The target is a bacterial protein of the HK97 gp10 phage family. Its binding site is a helix with neighbouring strands and loops, where nonpolar patches lie among charged side chains.

Target sequence: MEIVRYRPGEAVRWLRTEADALSKGAKDHGREAVQSGDFKQRIGKAATAAAEMGKGAYTRLLHERAQASEYVLQEDRLDIVEPGRIKTVLYSSIKAIQMRSDRAIVVLESGTFLIRPFAHLTAGRVKVPIGWSRNGTEVPFELLVEELAARADVRLEEV

The starting binder, an 89-residue helical miniprotein: SDEFFEDMKKVFVLFLEGKDEEFFNFLREKYGDSKKKRRILIDAYVVVKKTPNAEREEIRKEFEKLYKENGLDEKMFDELFYYFVERIQ

Predicted structure:
């Protein structure tokens, strides 16, 4: 079987752009809060700036994790590359794979683990996972999960 | 079979219509228990995804290899390939 490397390439680009926009928004609203003469407006703009700063920090954390993350489909195993560790999961050890919302639950005899997208696009009430890179080709996140299920010879179920 | 060949064509149609979610639902519902056919449809989807960023001859070779290795009719391949490439470019 071909060795396939999945990386959250599109998610990484989007997360960086979003983090930069949130940082700019926090700076702009913080400046407006200092410049306002009305106390109520100052408190409202300061609260907005604080919320944008918190979201921006979380988004940067996701960006850093996405940059360091890699899912490698080897001949007989999945290698999950994360900061400071590589986790190996033999295809033969996978008992089931279940899609729940935007994530996959990989069921092993000894436990479970999750595969998640790092980012979503929001269109109204719908969240759509941002695509990943598969050996340099941009693909939907779901293709990683489908390909893993095919290699492990398990049915992909929705729960 | 003729049914599987029509399903291979469906990969092209769903891609041209931008319906990735429908492709994954289709794969799961109809071929979720078929090890070989599921892999072939995934490989076809990957080739389709490469098409906007690859040379035409490279894509032709990948589709030809996919069809030949799976015993599919070369004439049907030629018709589908030229239809698909003209619609993408």
């Amino acid at each position: 079987m071909e060795i396939v490397r999945y990386r959250p390439g599109e998610a990484v680009r989007w997360l960086r752009t979003e983090a930069d926009a949130l940082s700019k928004g926090a700076k702009d609203h913080g400046r407006e809060a200092v410049q306002s003469g009305d106390f109520k407006q100052r408190i409202g703009k300061a609260a907005t700036a604080a919320a944008e700063m918190g979201k921006g920090a979380y988004t940067r954390l996701l960006h850093e994790r996405a940059q360091a993350s890699e899912y490698v489909l080897q001949e007989d195993r999945l290698d999950i590359v994360e900061p400071g560790r590589i986790k190996t999961v033999l295809y033969s050890s996978i008992k089931a794979i279940q899609m729940r919302s935007d994530r996959a639950i990989v069921v092993l005899e000894s436990g479970t683990f999750l595969i998640r997208p790092f980012a979503h696009l929001t269109a109204g009430r719908v969240k759509v996972p941002i695509g990943w890179s598969r050996n340099g080709t941009e693909v939907p996140f779901e293709l990683l999960v489908e390909e893993l299920a095919a290699r492990a010879d398990v049915r992909l179920e929705e729960v | 079979s003729d049914e599987f060949f029509e399903d291979m064509k469906k990969v092209f149609v769903l891609f041209l219509e931008g319906k990735d979610e429908e492709f994954f639902n289709f794969l799961r519902e109809k071929y979720g228990d078929s090890k070989k056919k599921r892999r072939i449809l995934i490989d076809a989807y990957v080739v389709v995804k490469k098409t906007p960023n690859a040379e035409r001859e490279e894509i032709r070779k990948e589709f030809e290899k996919l069809y030949k290795e799976n015993g599919l009719d070369e004439k049907m391949f030629d018709e589908l390939f030229y239809y698909f490439v003209e619609r993408i470019q």

All structures and binding effects here are computed with a model, not measured. Residues belong to the binder unless marked as the target's.

## Candidate 1: Y45F

Y45 in helix 3 rests against target P140 and L143. What happens when Y45F removes its hydroxyl?

Result: Binding is predicted to weaken sharply, and the binder cannot be placed reliably. The tyrosine's contacts do not explain so large a loss.

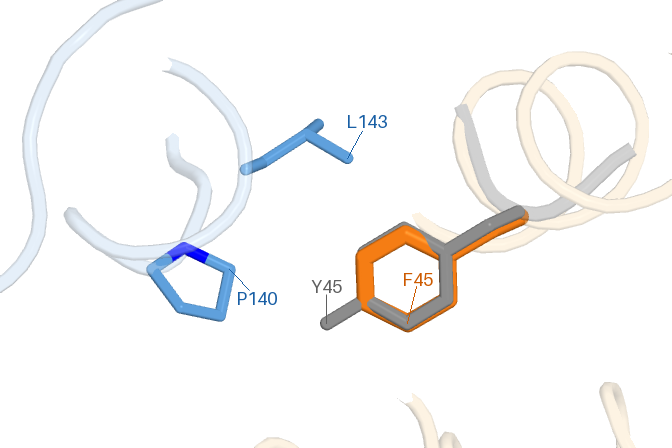
Y45F overlaid on the earlier pose, with the old side chain gray, the new one orange, and target P140 and L143 blue. Here and below, any dashes link polar atoms that lie close in one sampled model; a bond that most other predictions lack is treated as absent in the text.

## Candidate 2: E21Q, N70H, Y83F

E21 (helix 2), N70 (helix 4) and Y83 (helix 5) have no stable contact with the target. Does mutating them matter?

Result: The candidate comes out ahead in the prediction and becomes the best design so far. Q21 grazes target E142, and R39 now lies near target R151. Removing a negative charge beside target E142 may help, though no mutation is tested alone.

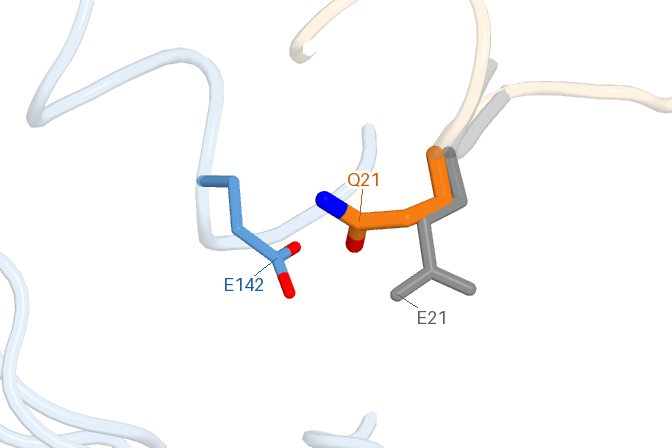
E21Q beside target E142.

## Candidate 3: R39L

R39 in helix 3 sits close to another positive residue, target R151. How does leucine fare there?

Result: R39L is predicted to boost binding greatly and is kept. L39 nestles against target A150, K35 reaches target R151, and D43 forms a salt bridge with target R134, although R38 loses a backbone hydrogen bond to target A149. Leucine probably replaces charge repulsion with a nonpolar fit.

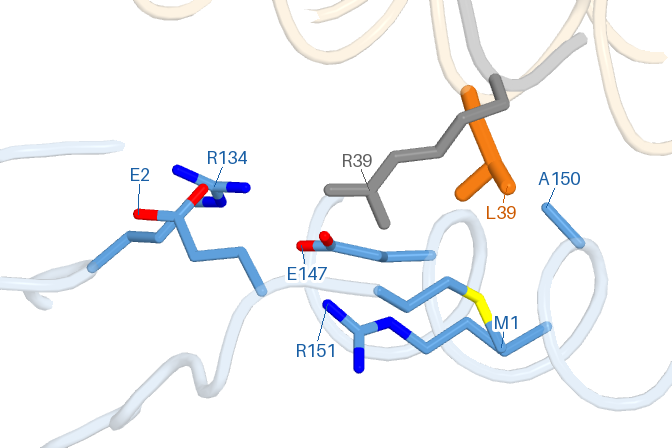
R39L among target R134, E147, A150 and R151.

## Candidate 4: R28K, Y45V, K49Q

R28 in helix 2 pairs with target E146, makes a backbone hydrogen bond to target R155 and lies against target L156. In helix 3, Y45 covers target P140 and L143, while K49 skims target T137 through P140. What do these three mutations do?

Result: This candidate comes out far behind in the prediction, with no dependable binding position. Lysine and valine may be too short to preserve the contacts, but their effects cannot be separated.

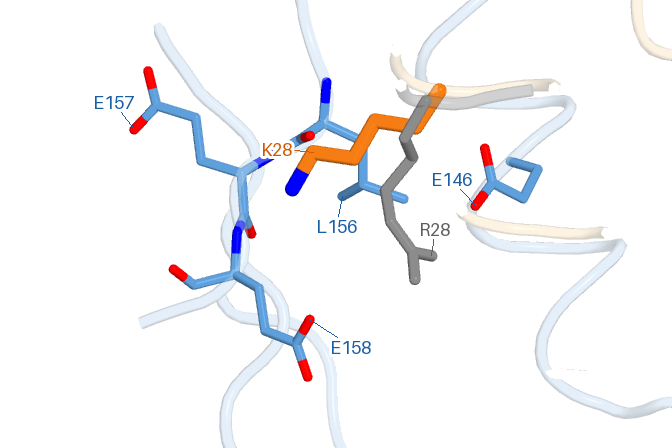
R28K overlaid on the earlier pose, near target E146, L156 and E158.

## Candidate 5: G32F

G32, in the loop after helix 2, brushes target V154 and R155. What does adding an aromatic ring do?

Result: Predicted binding is essentially unchanged, and glycine stays. F32 leans on target R155, but R28 and D33 lose their polar bonds to that residue, so gain and loss may cancel.

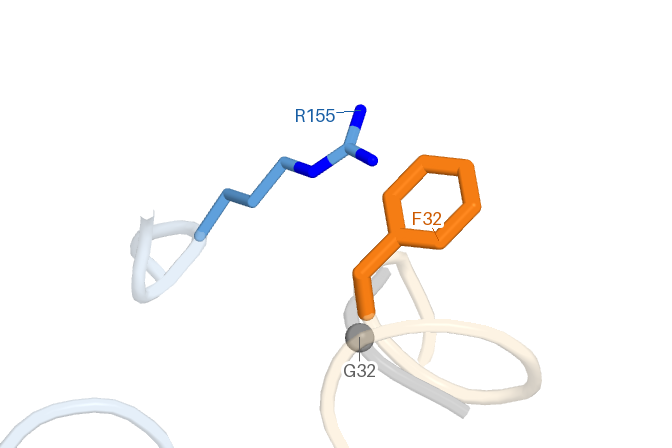
G32F beside target R155.

## Candidate 6: L39Y, Y45W, K49Y

Along helix 3, L39 meets target A150, Y45 meets target P140 and L143, and K49 skims target T137 through P140. How do larger, aromatic side chains fare?

Result: They are predicted to diminish binding severely, and no reliable complex emerges. Crowding is one possible cause.

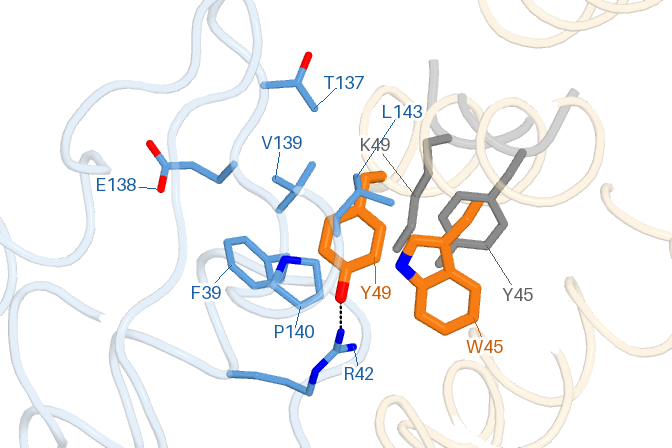
K49Y and Y45W near target T137, E138, V139, P140 and L143.

## Candidate 7: D20I, F24K, D43E

In helix 2, D20 touches target P140, and F24 spans target P140, E142, L143 and E146. D43 in helix 3 pairs with target R134. What follows from mutating all three?

Result: Predicted binding weakens greatly. I20 adds contact with target E142 and K24 pairs with target E158, but position 24 leaves target P140 and L143, and E43 lacks the bridge to target R134. These losses probably outweigh the gains.

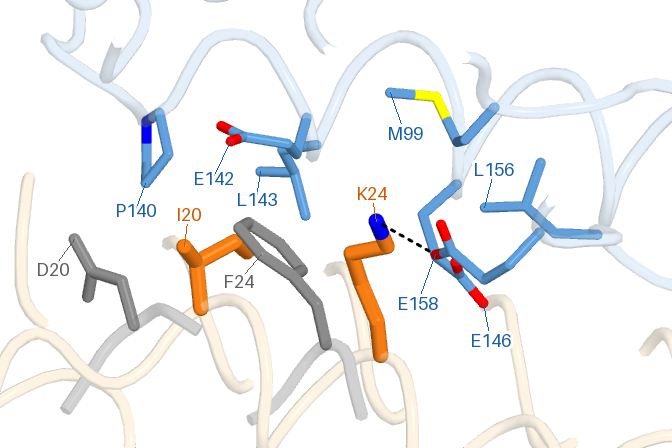
F24K and D20I near target P140, E142, L143, E146 and E158.

## Candidate 8: Q21Y, G32M, K50E

Q21 grazes target E142, G32 brushes target V154 and R155, and K50 in helix 3 rests on target T137. How does this combination compare?

Result: It falls far behind in the prediction. M32 contacts target R155 and L156, and E50 hydrogen-bonds to target T137, but Y21 finds no steady partner. L27, R28 and Y45 each lose a contact, suggesting that the binder shifts.

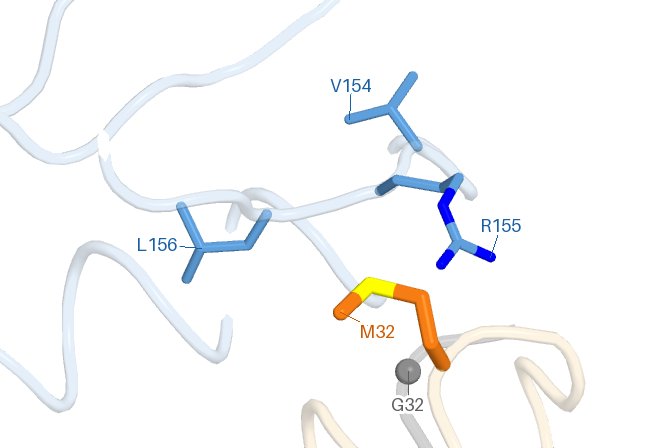
G32M near target V154, R155 and L156.

## Candidate 9: F24M, K35W, R38F

F24 covers the patch around target L143. In helix 3, K35 touches target M1, R151 and D153, while R38 meets target A150 and hydrogen-bonds to the backbone of target V154. What do these hydrophobic replacements do?

Result: Binding is predicted to diminish steeply, leaving the binder's placement uncertain. Phenylalanine cannot supply R38's hydrogen bond, which may contribute.

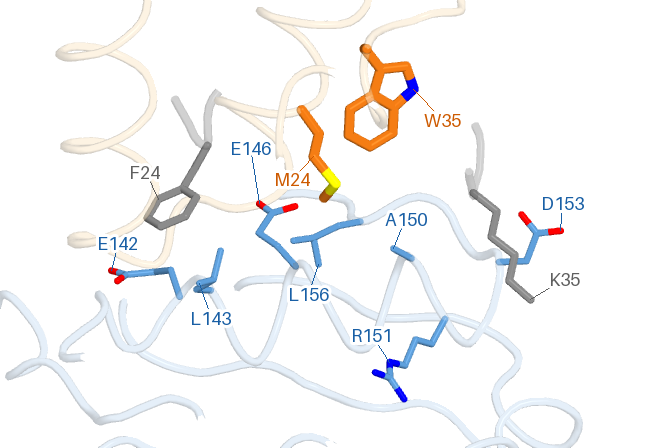
F24M and K35W overlaid on the earlier pose, near target L143, E146, R151 and D153.

## Candidate 10: F24M, R28E, E69L

F24 lies over target L143, R28 pairs with target E146, and E69 in helix 4 sits near the similarly charged target E2. How does this set, with its charge reversal, perform?

Result: It comes out about level in the prediction and is not kept. M24 loses target L143, and Y45 loses its packing. E28 faces target E146 unfavorably but bonds to target R155 and the backbone of target L156. Those bonds, plus less repulsion at position 69, may compensate.

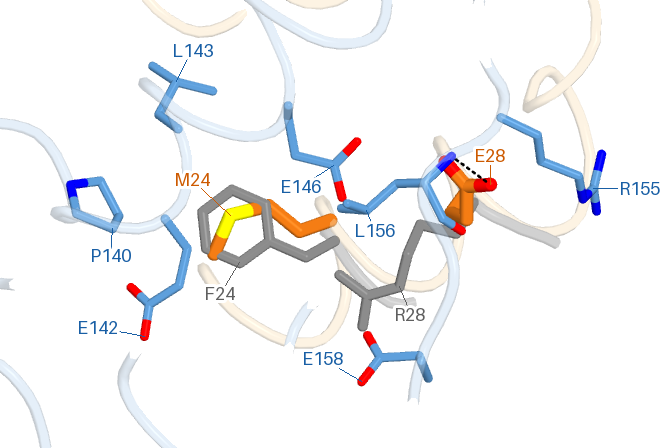
R28E and F24M near target P140, L143, E146, R155 and L156.

## Candidate 11: Y45F, E62D, E74L

Y45 rests against target P140 and L143, whereas E62 (helix 4) and E74 (helix 5) have no lasting target contact. What does Y45F do in this company?

Result: Predicted binding holds steady, and the mutations are not adopted. F45 keeps both contacts, so the hydroxyl is not always needed. The contrast with candidate 1 may reflect the accompanying mutations or those kept since.

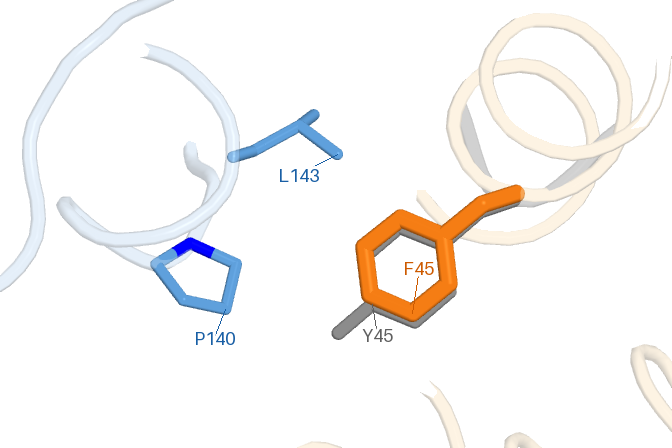
Y45F beside target P140 and L143.

## Candidate 12: F23I, R28Y, R38M

F23 in helix 2 lightly touches target L143, R28 pairs with target E146, and R38 bonds to the backbone of target V154. What happens when all three change?

Result: The prediction puts this candidate far behind, without a trustworthy docked position. Losing the polar bonds of both arginine side chains is a plausible cause.

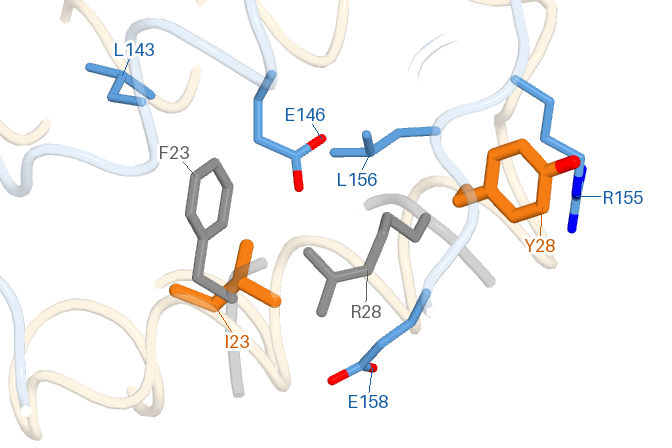
R28Y and F23I overlaid on the earlier pose, near target L143, E146 and R155.

## Candidate 13: F23L, D33P, L39Q

F23 grazes target L143, loop residue D33 forms a salt bridge with target R155, and L39 sits against target A150. How do their replacements fare?

Result: They are predicted to weaken binding substantially. L23 loses contact, P33 cannot form the salt bridge, and Q39 trades nonpolar packing for a hydrogen bond to target E147. Proline may also distort the loop.

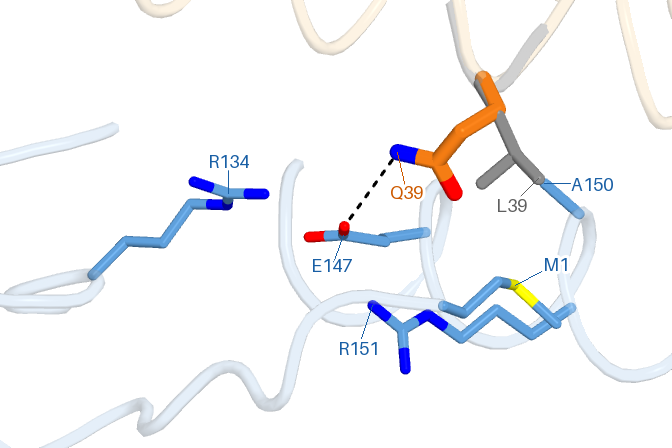
L39Q near target E147, A150 and R151.

## Candidate 14: F12I, F15A, E69K

F12 and F15 in helix 1 make no steady target contact, and E69 lies near target E2. What comes of two smaller side chains and a reversed charge?

Result: Binding is predicted to strengthen, making this the best design so far. K69 forms a salt bridge with target E2, while I12 and A15 stay off the interface and Y45 loosens its contacts. Turning repulsion into attraction is the likeliest explanation, although E69K is not tested alone.

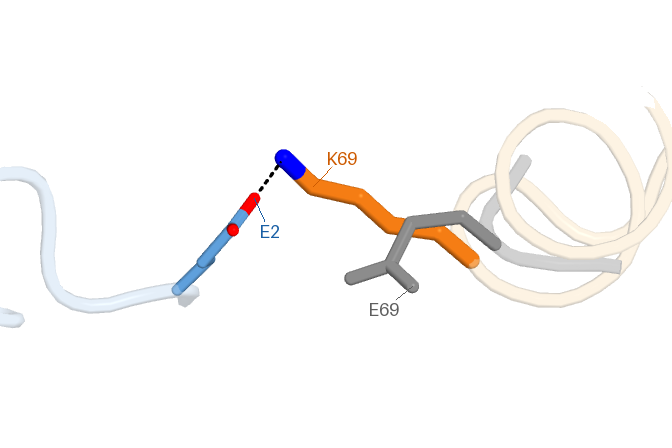
E69K beside target E2.

## Candidate 15: R28Y

R28 now forms salt bridges with target E146 and E158 and also contacts target R155 and L156. What does tyrosine do here on its own?

Result: Predicted binding diminishes drastically, and no credible arrangement is found. Since glutamate is tolerated in candidate 10, the problem may be the rigid, uncharged ring more than the loss of positive charge specifically.

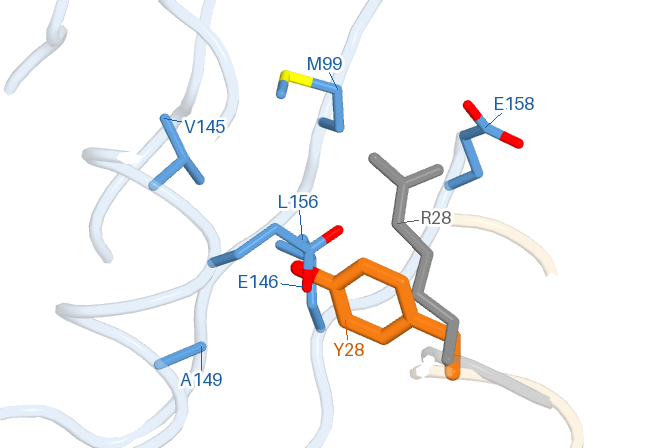
R28Y overlaid on the earlier pose, near target E146, L156 and E158.

## Candidate 16: D33K, R38E, Y45T

D33 pairs with target R155, R38 bonds to the backbone of target V154, and Y45 just reaches target P140. What do two charge reversals and a threonine do?

Result: The candidate lands far behind in the prediction. Both bonds disappear, T45 has no steady contact, and E38 sits near target E146. The reversed charges probably suit their surroundings poorly.

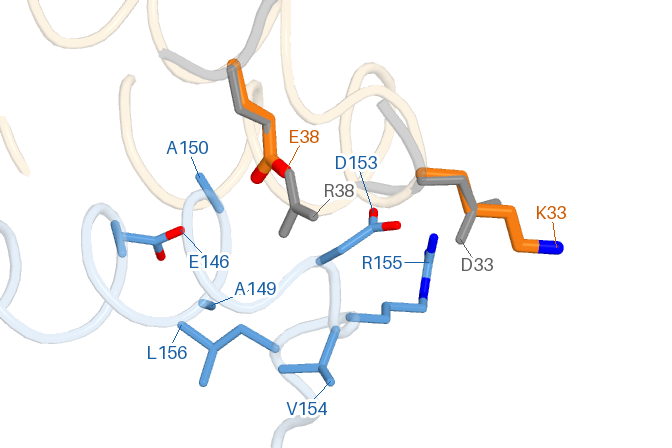
R38E and D33K near target E146, A150, V154 and R155.

## What the predictions favor

Candidate 14 is the best overall, far ahead of the start in predicted binding. It carries F12I, F15A, E21Q, R39L, E69K, N70H and Y83F.

Its sequence: SDEFFEDMKKVIVLALEGKDQEFFNFLREKYGDSKKKRLILIDAYVVVKKTPNAEREEIRKEFEKLYKKHGLDEKMFDELFYFFVERIQ

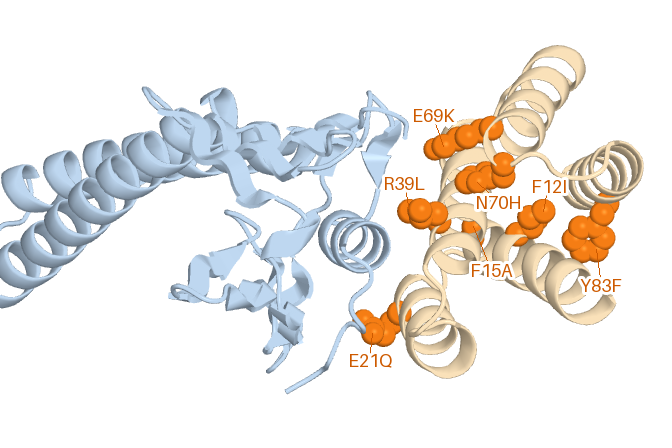
The final complex, with the target pale blue, the binder pale orange, and side chains that differ from the start as orange spheres.

Helices 2 and 3 carry most of the modelled interface. The predictions favor nonpolar side chains against the target helix, most clearly leucine at 39 beside target A150. F24, L27 and I42 together cover target L143 and E146, though L27 and I42 are never varied.

Around this core, they favor matched polar partners: R28 with target E146 and E158, D33 with target R155, R38 with the backbone of target V154, D43 with target R134, and K69 with target E2. Most of this evidence comes from combined mutations.

The predictions argue against arginine at 39 and tyrosine at 28 and, less certainly, against lysine at 24, several added bulky rings on helix 3, or reversed charges at 33 and 38. Tyrosine is the safest choice at 45, where the effect of phenylalanine depends on the rest of the sequence.